# Tuning a nanobody against PqqD

The starting design is a nanobody modelled against the strands of coenzyme PQQ synthesis protein D (PqqD) from Actinomycetes.

Target sequence: MADIALSPFVTMIESEDGMVFLNQRTGRYWQLNGTGSEVVRLLLSGETVESAASRLQEKYPEASGQAVSDVRTLVRRLQAAKLLAR

Starting nanobody: EVQLVESGGGLVQAGGSLRLFCAASGFTLSNYNVAWLRQAPGKRREWVAMILYSGNTNYADSVKDRFTISRDNAKNTVSLQMNSLKPEDTAIYFCAALKVLSGNFGESKDHWGQGTQVTVSS

Here is the predicted structure of the unmutated complex.
């Protein structure tokens, strides 16, 4: 089980609308909206992908049984953008 | 043409105040999150303050009690009131307009100004 953490050169700015990530090395900005930002908060607090997905399914019961896959996909996208450490 | 222009920089003594302005032409700031960043010589660019299109604000810890970011959508500007200035605040200050995305995750399309110099003497 890998710990999920922000990359050391990334600043995260939280809001009620989501999150903004600033890559301080490149000056580039990234945005993550509502539900995705909830997932990232859970992961950074130490929750597993499976636990975060379970919380989302409880809160949004109309979401499909794809929640674990969706969370994994989000993590891969954030890592590919170098916003999360591996 | 699309432009974002900073103004209001200058030389000020420690303890003094300045108000910076960020003005947009060719696009409407009301649909953007707007950030102030700064870069001192030999240092990395650091964020200072952000105001979301919703009006919510966020500040770096180093400026939180001294700086205030404000938005004036009627004038298509964002401003940064800087009080109790310190020599450590000396930097080129940039504003950046970060378009609010309709998707769930992505890189923001942004506009950057050329910067305005703030110099705080002791």
């Amino acid at each position: 089980m890998a710990d999920i953490a922000l990359s050391p050169f990334v600043t995260m700015i939280e809001s009620e609308d989501g999150m903004v990530f600033l890559n301080q090395r490149t000056g580039r900005y990234w945005q993550l909206n509502g539900t995705g930002s909830e997932v990232v908060r859970l992961l950074l607090s130490g929750e597993t992908v499976e636990s975060a997905a379970s919380r989302l399914q409880e809160k949004y019961p109309e979401a499909s049984g794809q929640a674990v896959s969706d969370v994994r996909t989000l993590v891969r996208r954030l890592q590919a953008a170098k916003l999360l450490a591996r | 043409e699309v432009q974002l222009v900073e103004s209001g920089g200058g030389l000020v003594q420690a303890g003094g105040s300045l108000r910076l302005f960020c003005a947009a032409s060719g696009f409407t700031l009301s649909n953007y999150n707007v950030a102030w960043l700064r870069q001192a010589p030999g240092k990395r660019r650091e964020w200072v303050a952000m105001i979301l299109y919703s009006g919510n604000t966020n500040y770096a810890d180093s400026v939180k009690d001294r700086f205030t970011i404000s938005r004036d959508n009627a004038k298509n500007t964002v401003s940064l009131q800087m009080n109790s200035l310190k020599p450590e605040d000396t930097a080129i200050y940039f504003c950046a307009a970060l378009k609010v995305l309709s998707g769930n995750f992505g890189e923001s399309k942004d506009h950057w100004g050329q910067g305005t110099q703030v110099t705080v003497s002791s």

The binder's CDR3 loop forms backbone hydrogen bonds with target Y29, Q31 and N33, and reaches a helix at target R77 and L78. CDR2 lies over target I13, S15, D17 and V20, while framework residues L37, W47 and W112 add packing. Numbering runs sequentially along each chain, not by an antibody scheme.

No experiments stand behind these structures or binding outcomes; all are computed predictions.

## 1. L101F and G106T

Do L101F and G106T make the binder less sticky? Yes, it is predicted to be less sticky. Binder L101 rests against target Q31, and binder G106 pairs with that residue's backbone. Both replacements add bulk and may crowd this stretch, but the variant cannot be placed reliably, and neither change can be blamed alone.

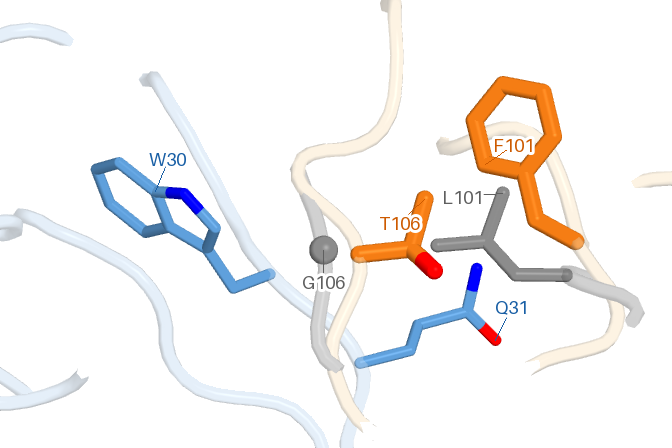
L101F and G106T near target W30 and Q31, with old side chains gray, new ones orange and target residues blue. In every panel, a dashed line is a polar contact in that particular model; the text counts only contacts that most of the models share.

## 2. S102M

Should we worry that S102M might wreck binding? Yes, binding is predicted to worsen sharply. Binder S102 has no lasting contact with the target, and the methionine variant's placement is uncertain, so the contacts don't explain the loss.

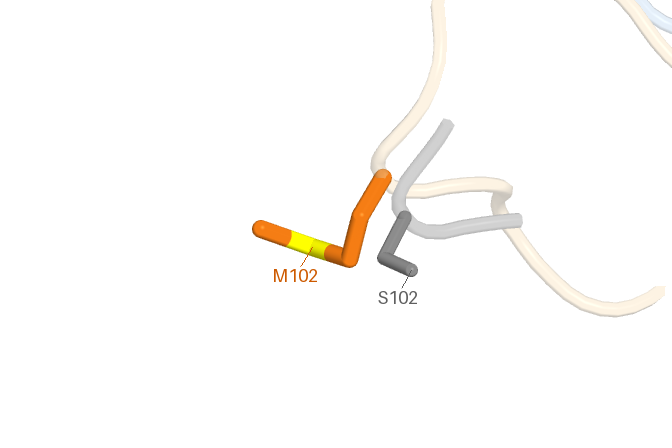
S102M, with no target residue close enough to draw.

## 3. S108T

What is the expected effect of S108T? Essentially none is predicted, so serine stays. Threonine preserves the backbone pairing and packing with target Y29 but gives up serine's contacts with target Q31. Meanwhile, a backbone hydrogen bond to Q31 passes from binder K99 to L101.

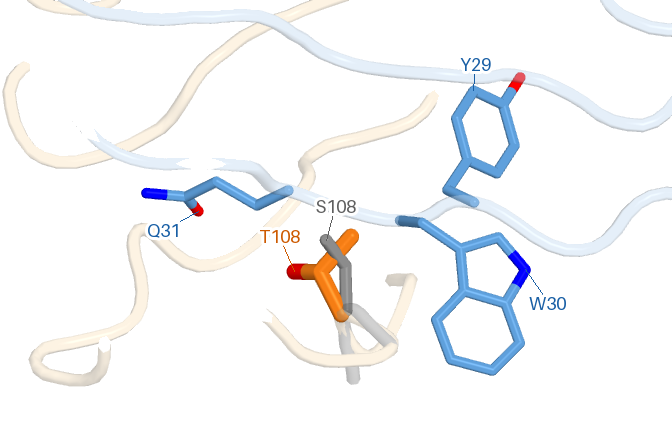
S108T beside target Y29, W30 and Q31.

## 4. E107L

Does E107L undermine what the working design already does well? Yes, predicted binding falls steeply. Binder E107 forms a salt bridge with target R28 and leans on target W30. Leucine offers neither charge nor side-chain hydrogen bonds, a plausible cause, though there is no dependable model of the new complex.

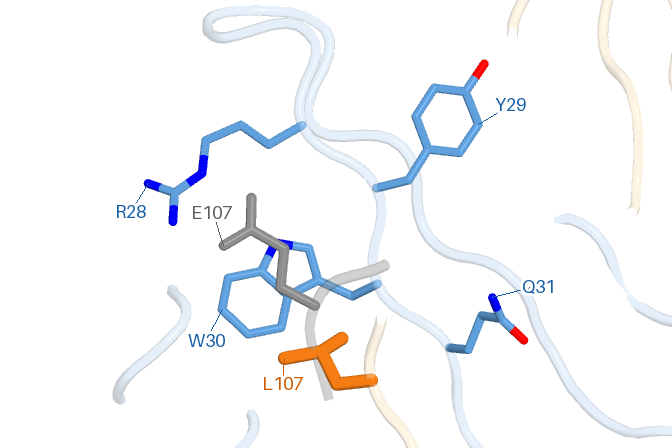
E107L laid onto the earlier design's pose, near target R28, Y29 and W30.

## 5. F105W

Is F105W a gain or a loss for binding? A predicted loss. Binder F105 nestles between strand and helix, among target W30, L32, R77, L78 and L83. Tryptophan may be too large for this mostly hydrophobic pocket, although where the variant sits is unclear.

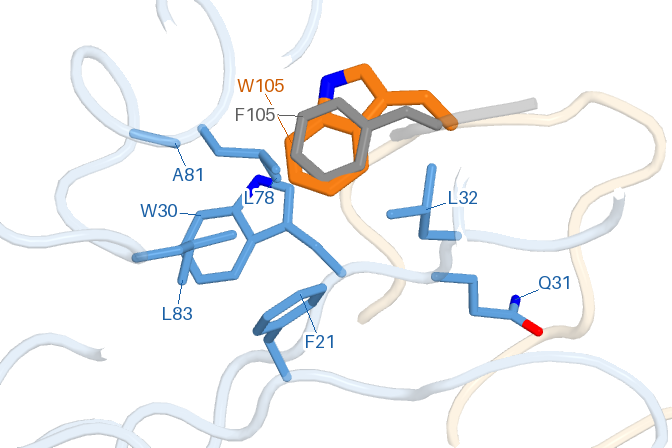
F105W among target W30, L32, L78, A81 and L83.

## 6. F105S

With F105S, does the binder become less sticky? Yes, its modelled grip weakens. No convincing pose emerges, but a small, polar serine would presumably leave phenylalanine's pocket unfilled. Together with step 5, this suggests that both size and hydrophobicity matter.

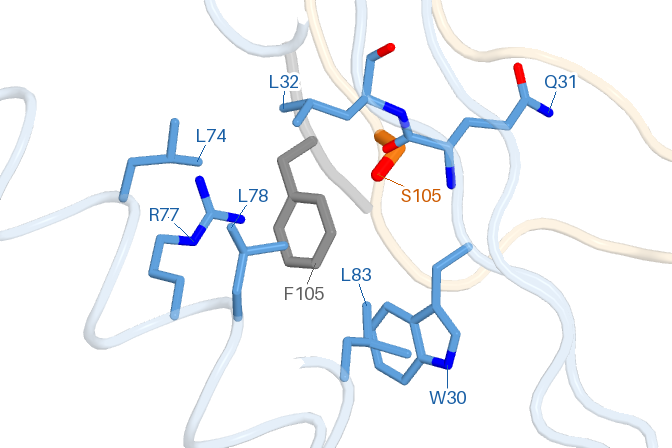
F105S laid onto the earlier design's pose, among target W30, L32, R77 and L78.

## 7. L52F

Is there reason to fear that L52F spoils binding? No, it is predicted to enhance it, and L52F enters the working design. Leucine touches only target S15, whereas phenylalanine spreads across target I13, E14, S15, D17 and V20. The broad ring probably covers this strand and loop better. Hydrogen bonds also appear from binder N33, N56 and N104 to target Q31, D17 and R77, respectively.

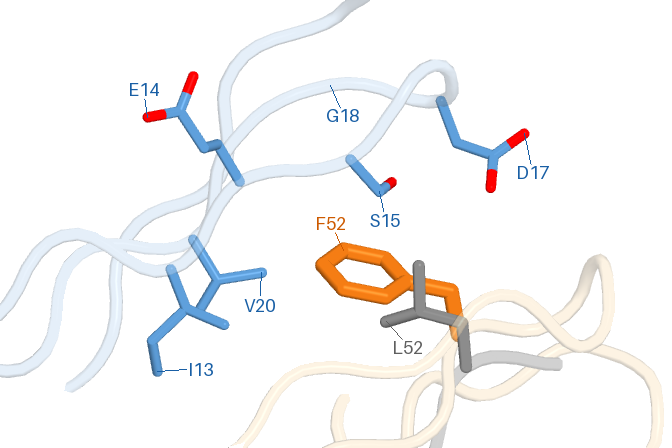
L52F against target I13, E14, S15, D17 and V20.

## 8. N104I

What should we expect from N104I? It is expected to enhance binding, and it carries forward. Isoleucine keeps the backbone pairing with target N33 and adds packing against it, while losing asparagine's hydrogen bond to target R77. Binder E107 also settles against target R28. The added packing seems to outweigh the lost bond.

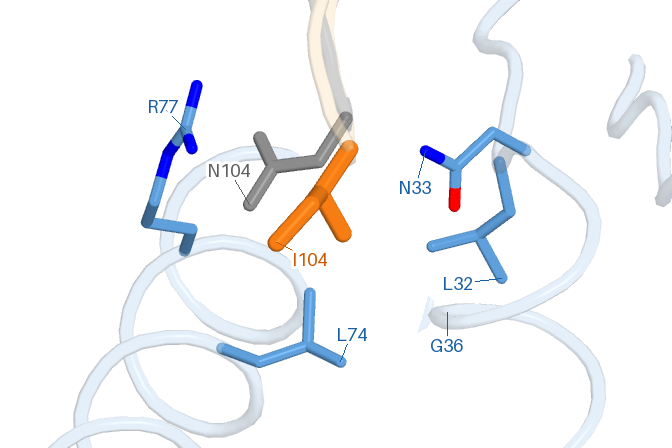
N104I near target L32, N33 and R77.

## 9. F105Y and E107L

Do F105Y and E107L undermine the working design? Yes, severely, according to the prediction. Tyrosine retains target W30, L74 and R77 but loses L32, L78, A81 and L83, perhaps because its hydroxyl is costly to bury. Leucine keeps target W30 but loses the salt bridge and packing with target R28. Since E107L is damaging alone, tyrosine's share is uncertain.

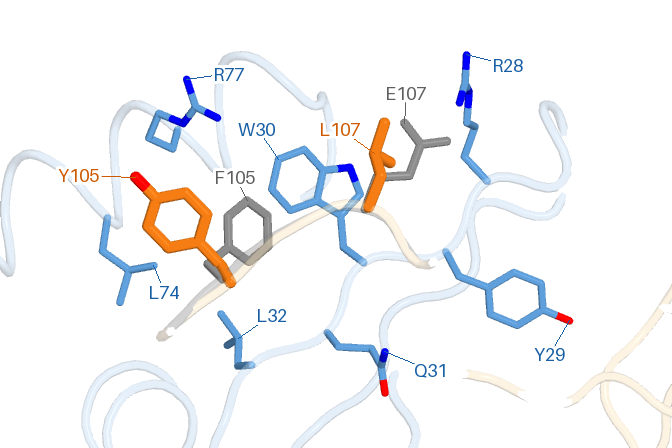
F105Y and E107L near target R28, W30, L74 and R77.

## 10. I104G

Does I104G count as a gain or a loss? A loss in predicted binding. The backbone bond to target N33 survives, but the packing against it vanishes. Binder F105 also loses target A81, and binder E107 stops packing against target R28. Isoleucine may therefore help seat the surrounding loop.

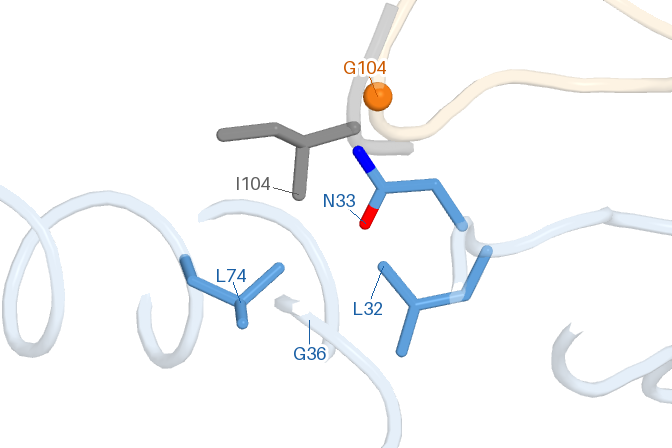
I104G near target L32, N33 and G36.

## 11. A35V and D110V

Do A35V and D110V leave the binder less sticky? No, it is predicted to become stickier, and both join the working design. Binder D110 has no stable target contact, whereas valine there lies against target Y29. Binder position 35 goes from grazing Y29 to grazing target I13 as well. More hydrophobic cover around the tyrosine ring plausibly helps, but neither change is tested alone.

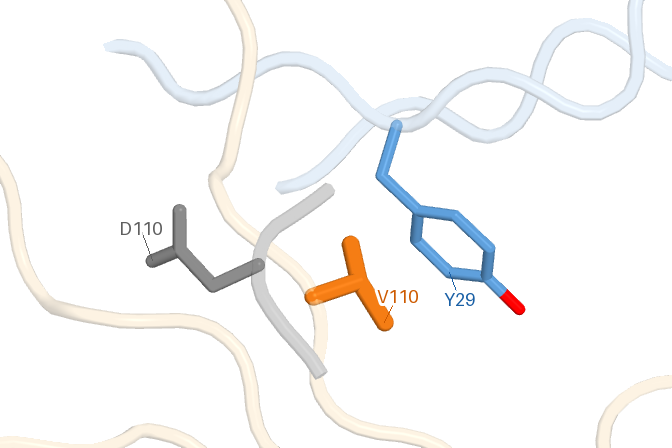
D110V beside target Y29.

## 12. F52P

Should F52P make us nervous about binding? Yes, binding is predicted to become much worse. In the working design, F52 covers target E14, S15 and D17. Proline holds none of these contacts, and binder N56 loses its hydrogen bond to D17. Besides removing the aromatic surface, proline may distort CDR2.

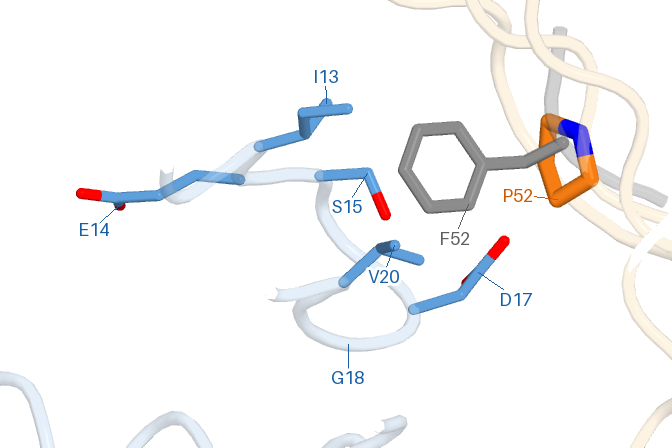
F52P near target E14, S15 and D17.

## 13. S108L

How is S108L expected to affect binding? Hardly at all, so it is not kept. Leucine preserves the backbone pairing with target Y29 and adds packing against target W30, but cannot make serine's hydrogen bond to target Q31. Binder N33 also loses its bond to Q31. The gains and losses appear to cancel.

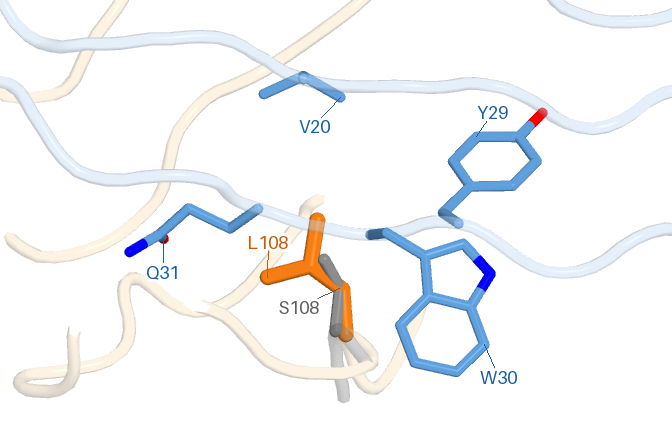
S108L among target V20, Y29, W30 and Q31.

## 14. N33E and E107L

Do the binder changes N33E and E107L undercut the working design? Yes, predicted binding declines. Binder position 33 hydrogen-bonds to target Q31 before and after. Leucine at binder position 107 still touches target R28 and W30 but forms no salt bridge. That makes it the likelier culprit, though this step cannot separate the two.

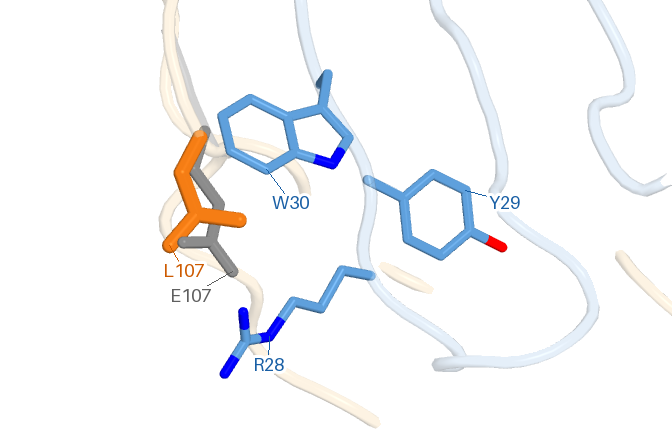
E107L beside target R28, Y29 and W30.

## 15. E107N and S108M

Are E107N and S108M together a gain or a loss? The prediction is a wash, and neither is kept. Asparagine gives up the salt bridge to target R28 but stays against target W30 and hydrogen-bonds to the backbone of target Y29. Methionine trades serine's hydrogen bond to target Q31 for added packing on target V20 and W30. The salt bridge thus seems replaceable when other contacts compensate.

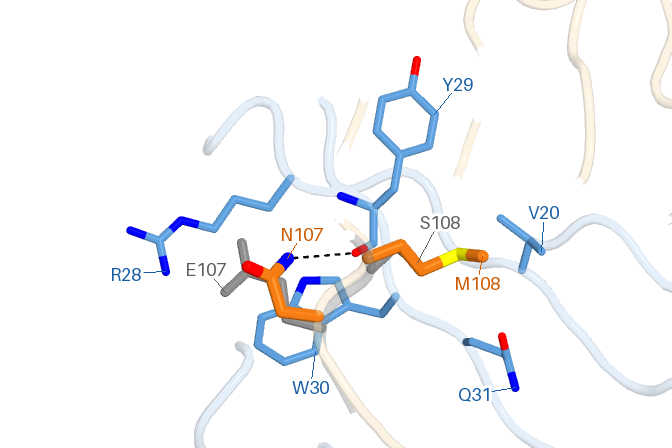
E107N and S108M among target V20, R28, Y29, W30 and Q31.

## 16. E107L

Does E107L alone make the current working design less sticky? Yes, it is predicted to be less sticky, though the drop is smaller than in step 4. Packing against target R28 and W30 persists, and only the salt bridge disappears. This suggests that hydrophobic contact alone cannot replace a polar interaction here.

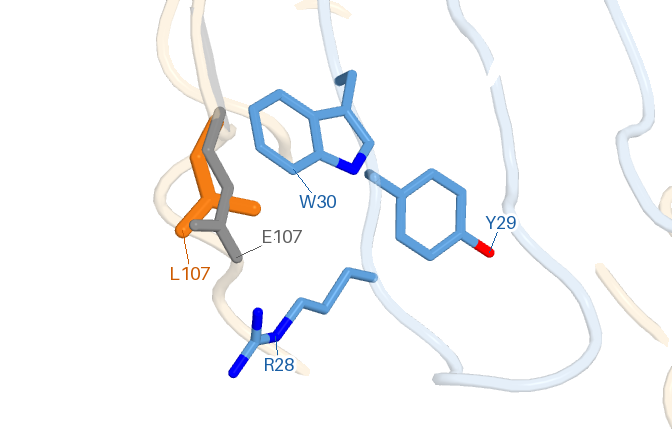
E107L against target R28, Y29 and W30.

## 17. N58D

Need we worry that N58D harms binding? No, it is predicted to leave binding about the same, and asparagine stays. Both side chains hydrogen-bond to the backbone of target E14, which may explain the tolerance. Aspartate also touches target I13, without evident benefit.

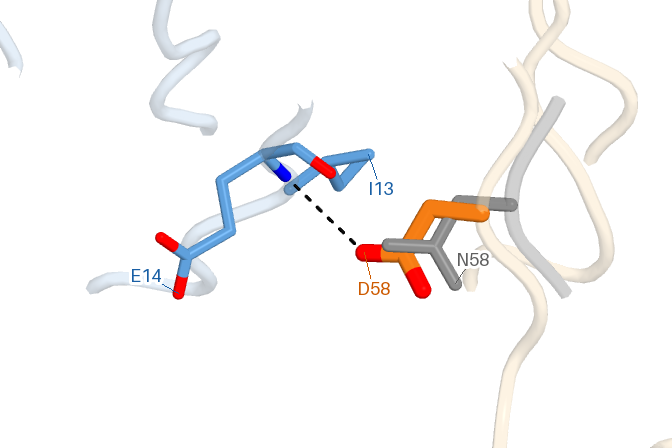
N58D beside target I13 and E14.

## 18. S54Y and V110W

What effect should S54Y and V110W have? They are expected to diminish binding. Serine's hydrogen bond to target D17 gives way to tyrosine's packing on D17 and bonds to its backbone and to target S15. Tryptophan, like valine, meets target Y29, but binder W112 loses its own contact there. Crowding around Y29 is a possible cause, though the two changes are not tested separately.

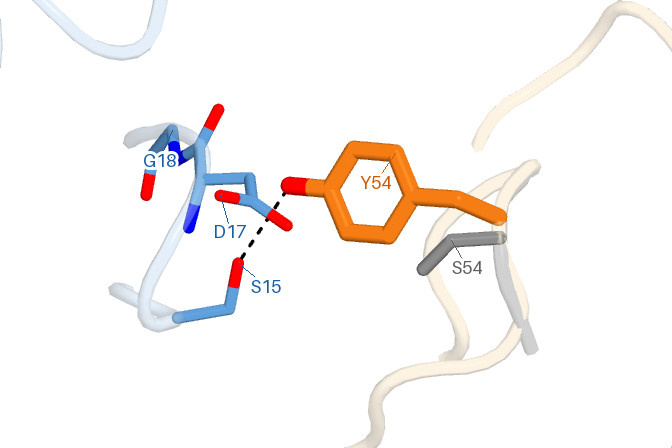
S54Y near target S15, D17 and G18.

## What PqqD wants from a binder

The best design of the series carries A35V, L52F, N104I and D110V. It is predicted to bind far better than the start, and its interface is modelled with confidence.

Final sequence: EVQLVESGGGLVQAGGSLRLFCAASGFTLSNYNVVWLRQAPGKRREWVAMIFYSGNTNYADSVKDRFTISRDNAKNTVSLQMNSLKPEDTAIYFCAALKVLSGIFGESKVHWGQGTQVTVSS

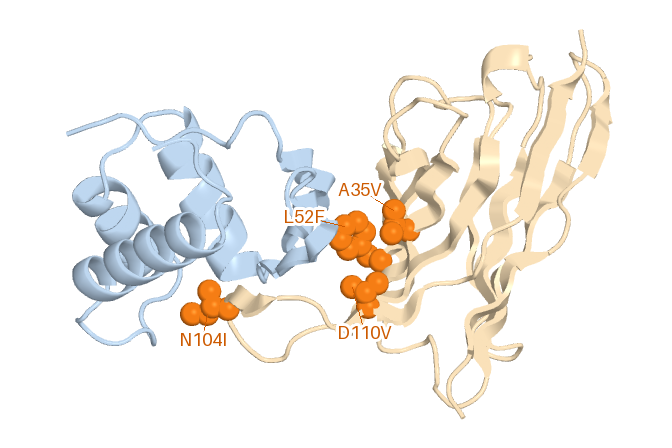
The final complex, with the target pale blue, the binder pale orange and side chains that differ from the start as orange spheres.

The predictions favor a CDR3 whose backbone at positions 104, 106 and 108 pairs with target N33, Q31 and Y29. Along that loop, they favor isoleucine at 104, phenylalanine at 105 in the pocket between strand and helix, and glutamate at 107 facing target R28. Asparagine at 107 keeps pace when accompanied by methionine at 108.

They also favor hydrophobic cover on target Y29, supplied by binder L98, V110 and W112, although V110 is only seen to help together with V35. In CDR2, the preferred design lays the F52 ring across target E14, S15 and D17, while binder S54 and N56 hydrogen-bond to D17. Binder position 108 tolerates threonine or leucine, and 58 accepts aspartate.

On the binder, the predictions argue against proline at 52, methionine at 102, glycine at 104, tryptophan or serine at 105, and leucine at 107. Tyrosine at 105 is suspect, and the bulkier pairs L101F with G106T and S54Y with V110W are disfavored as combinations.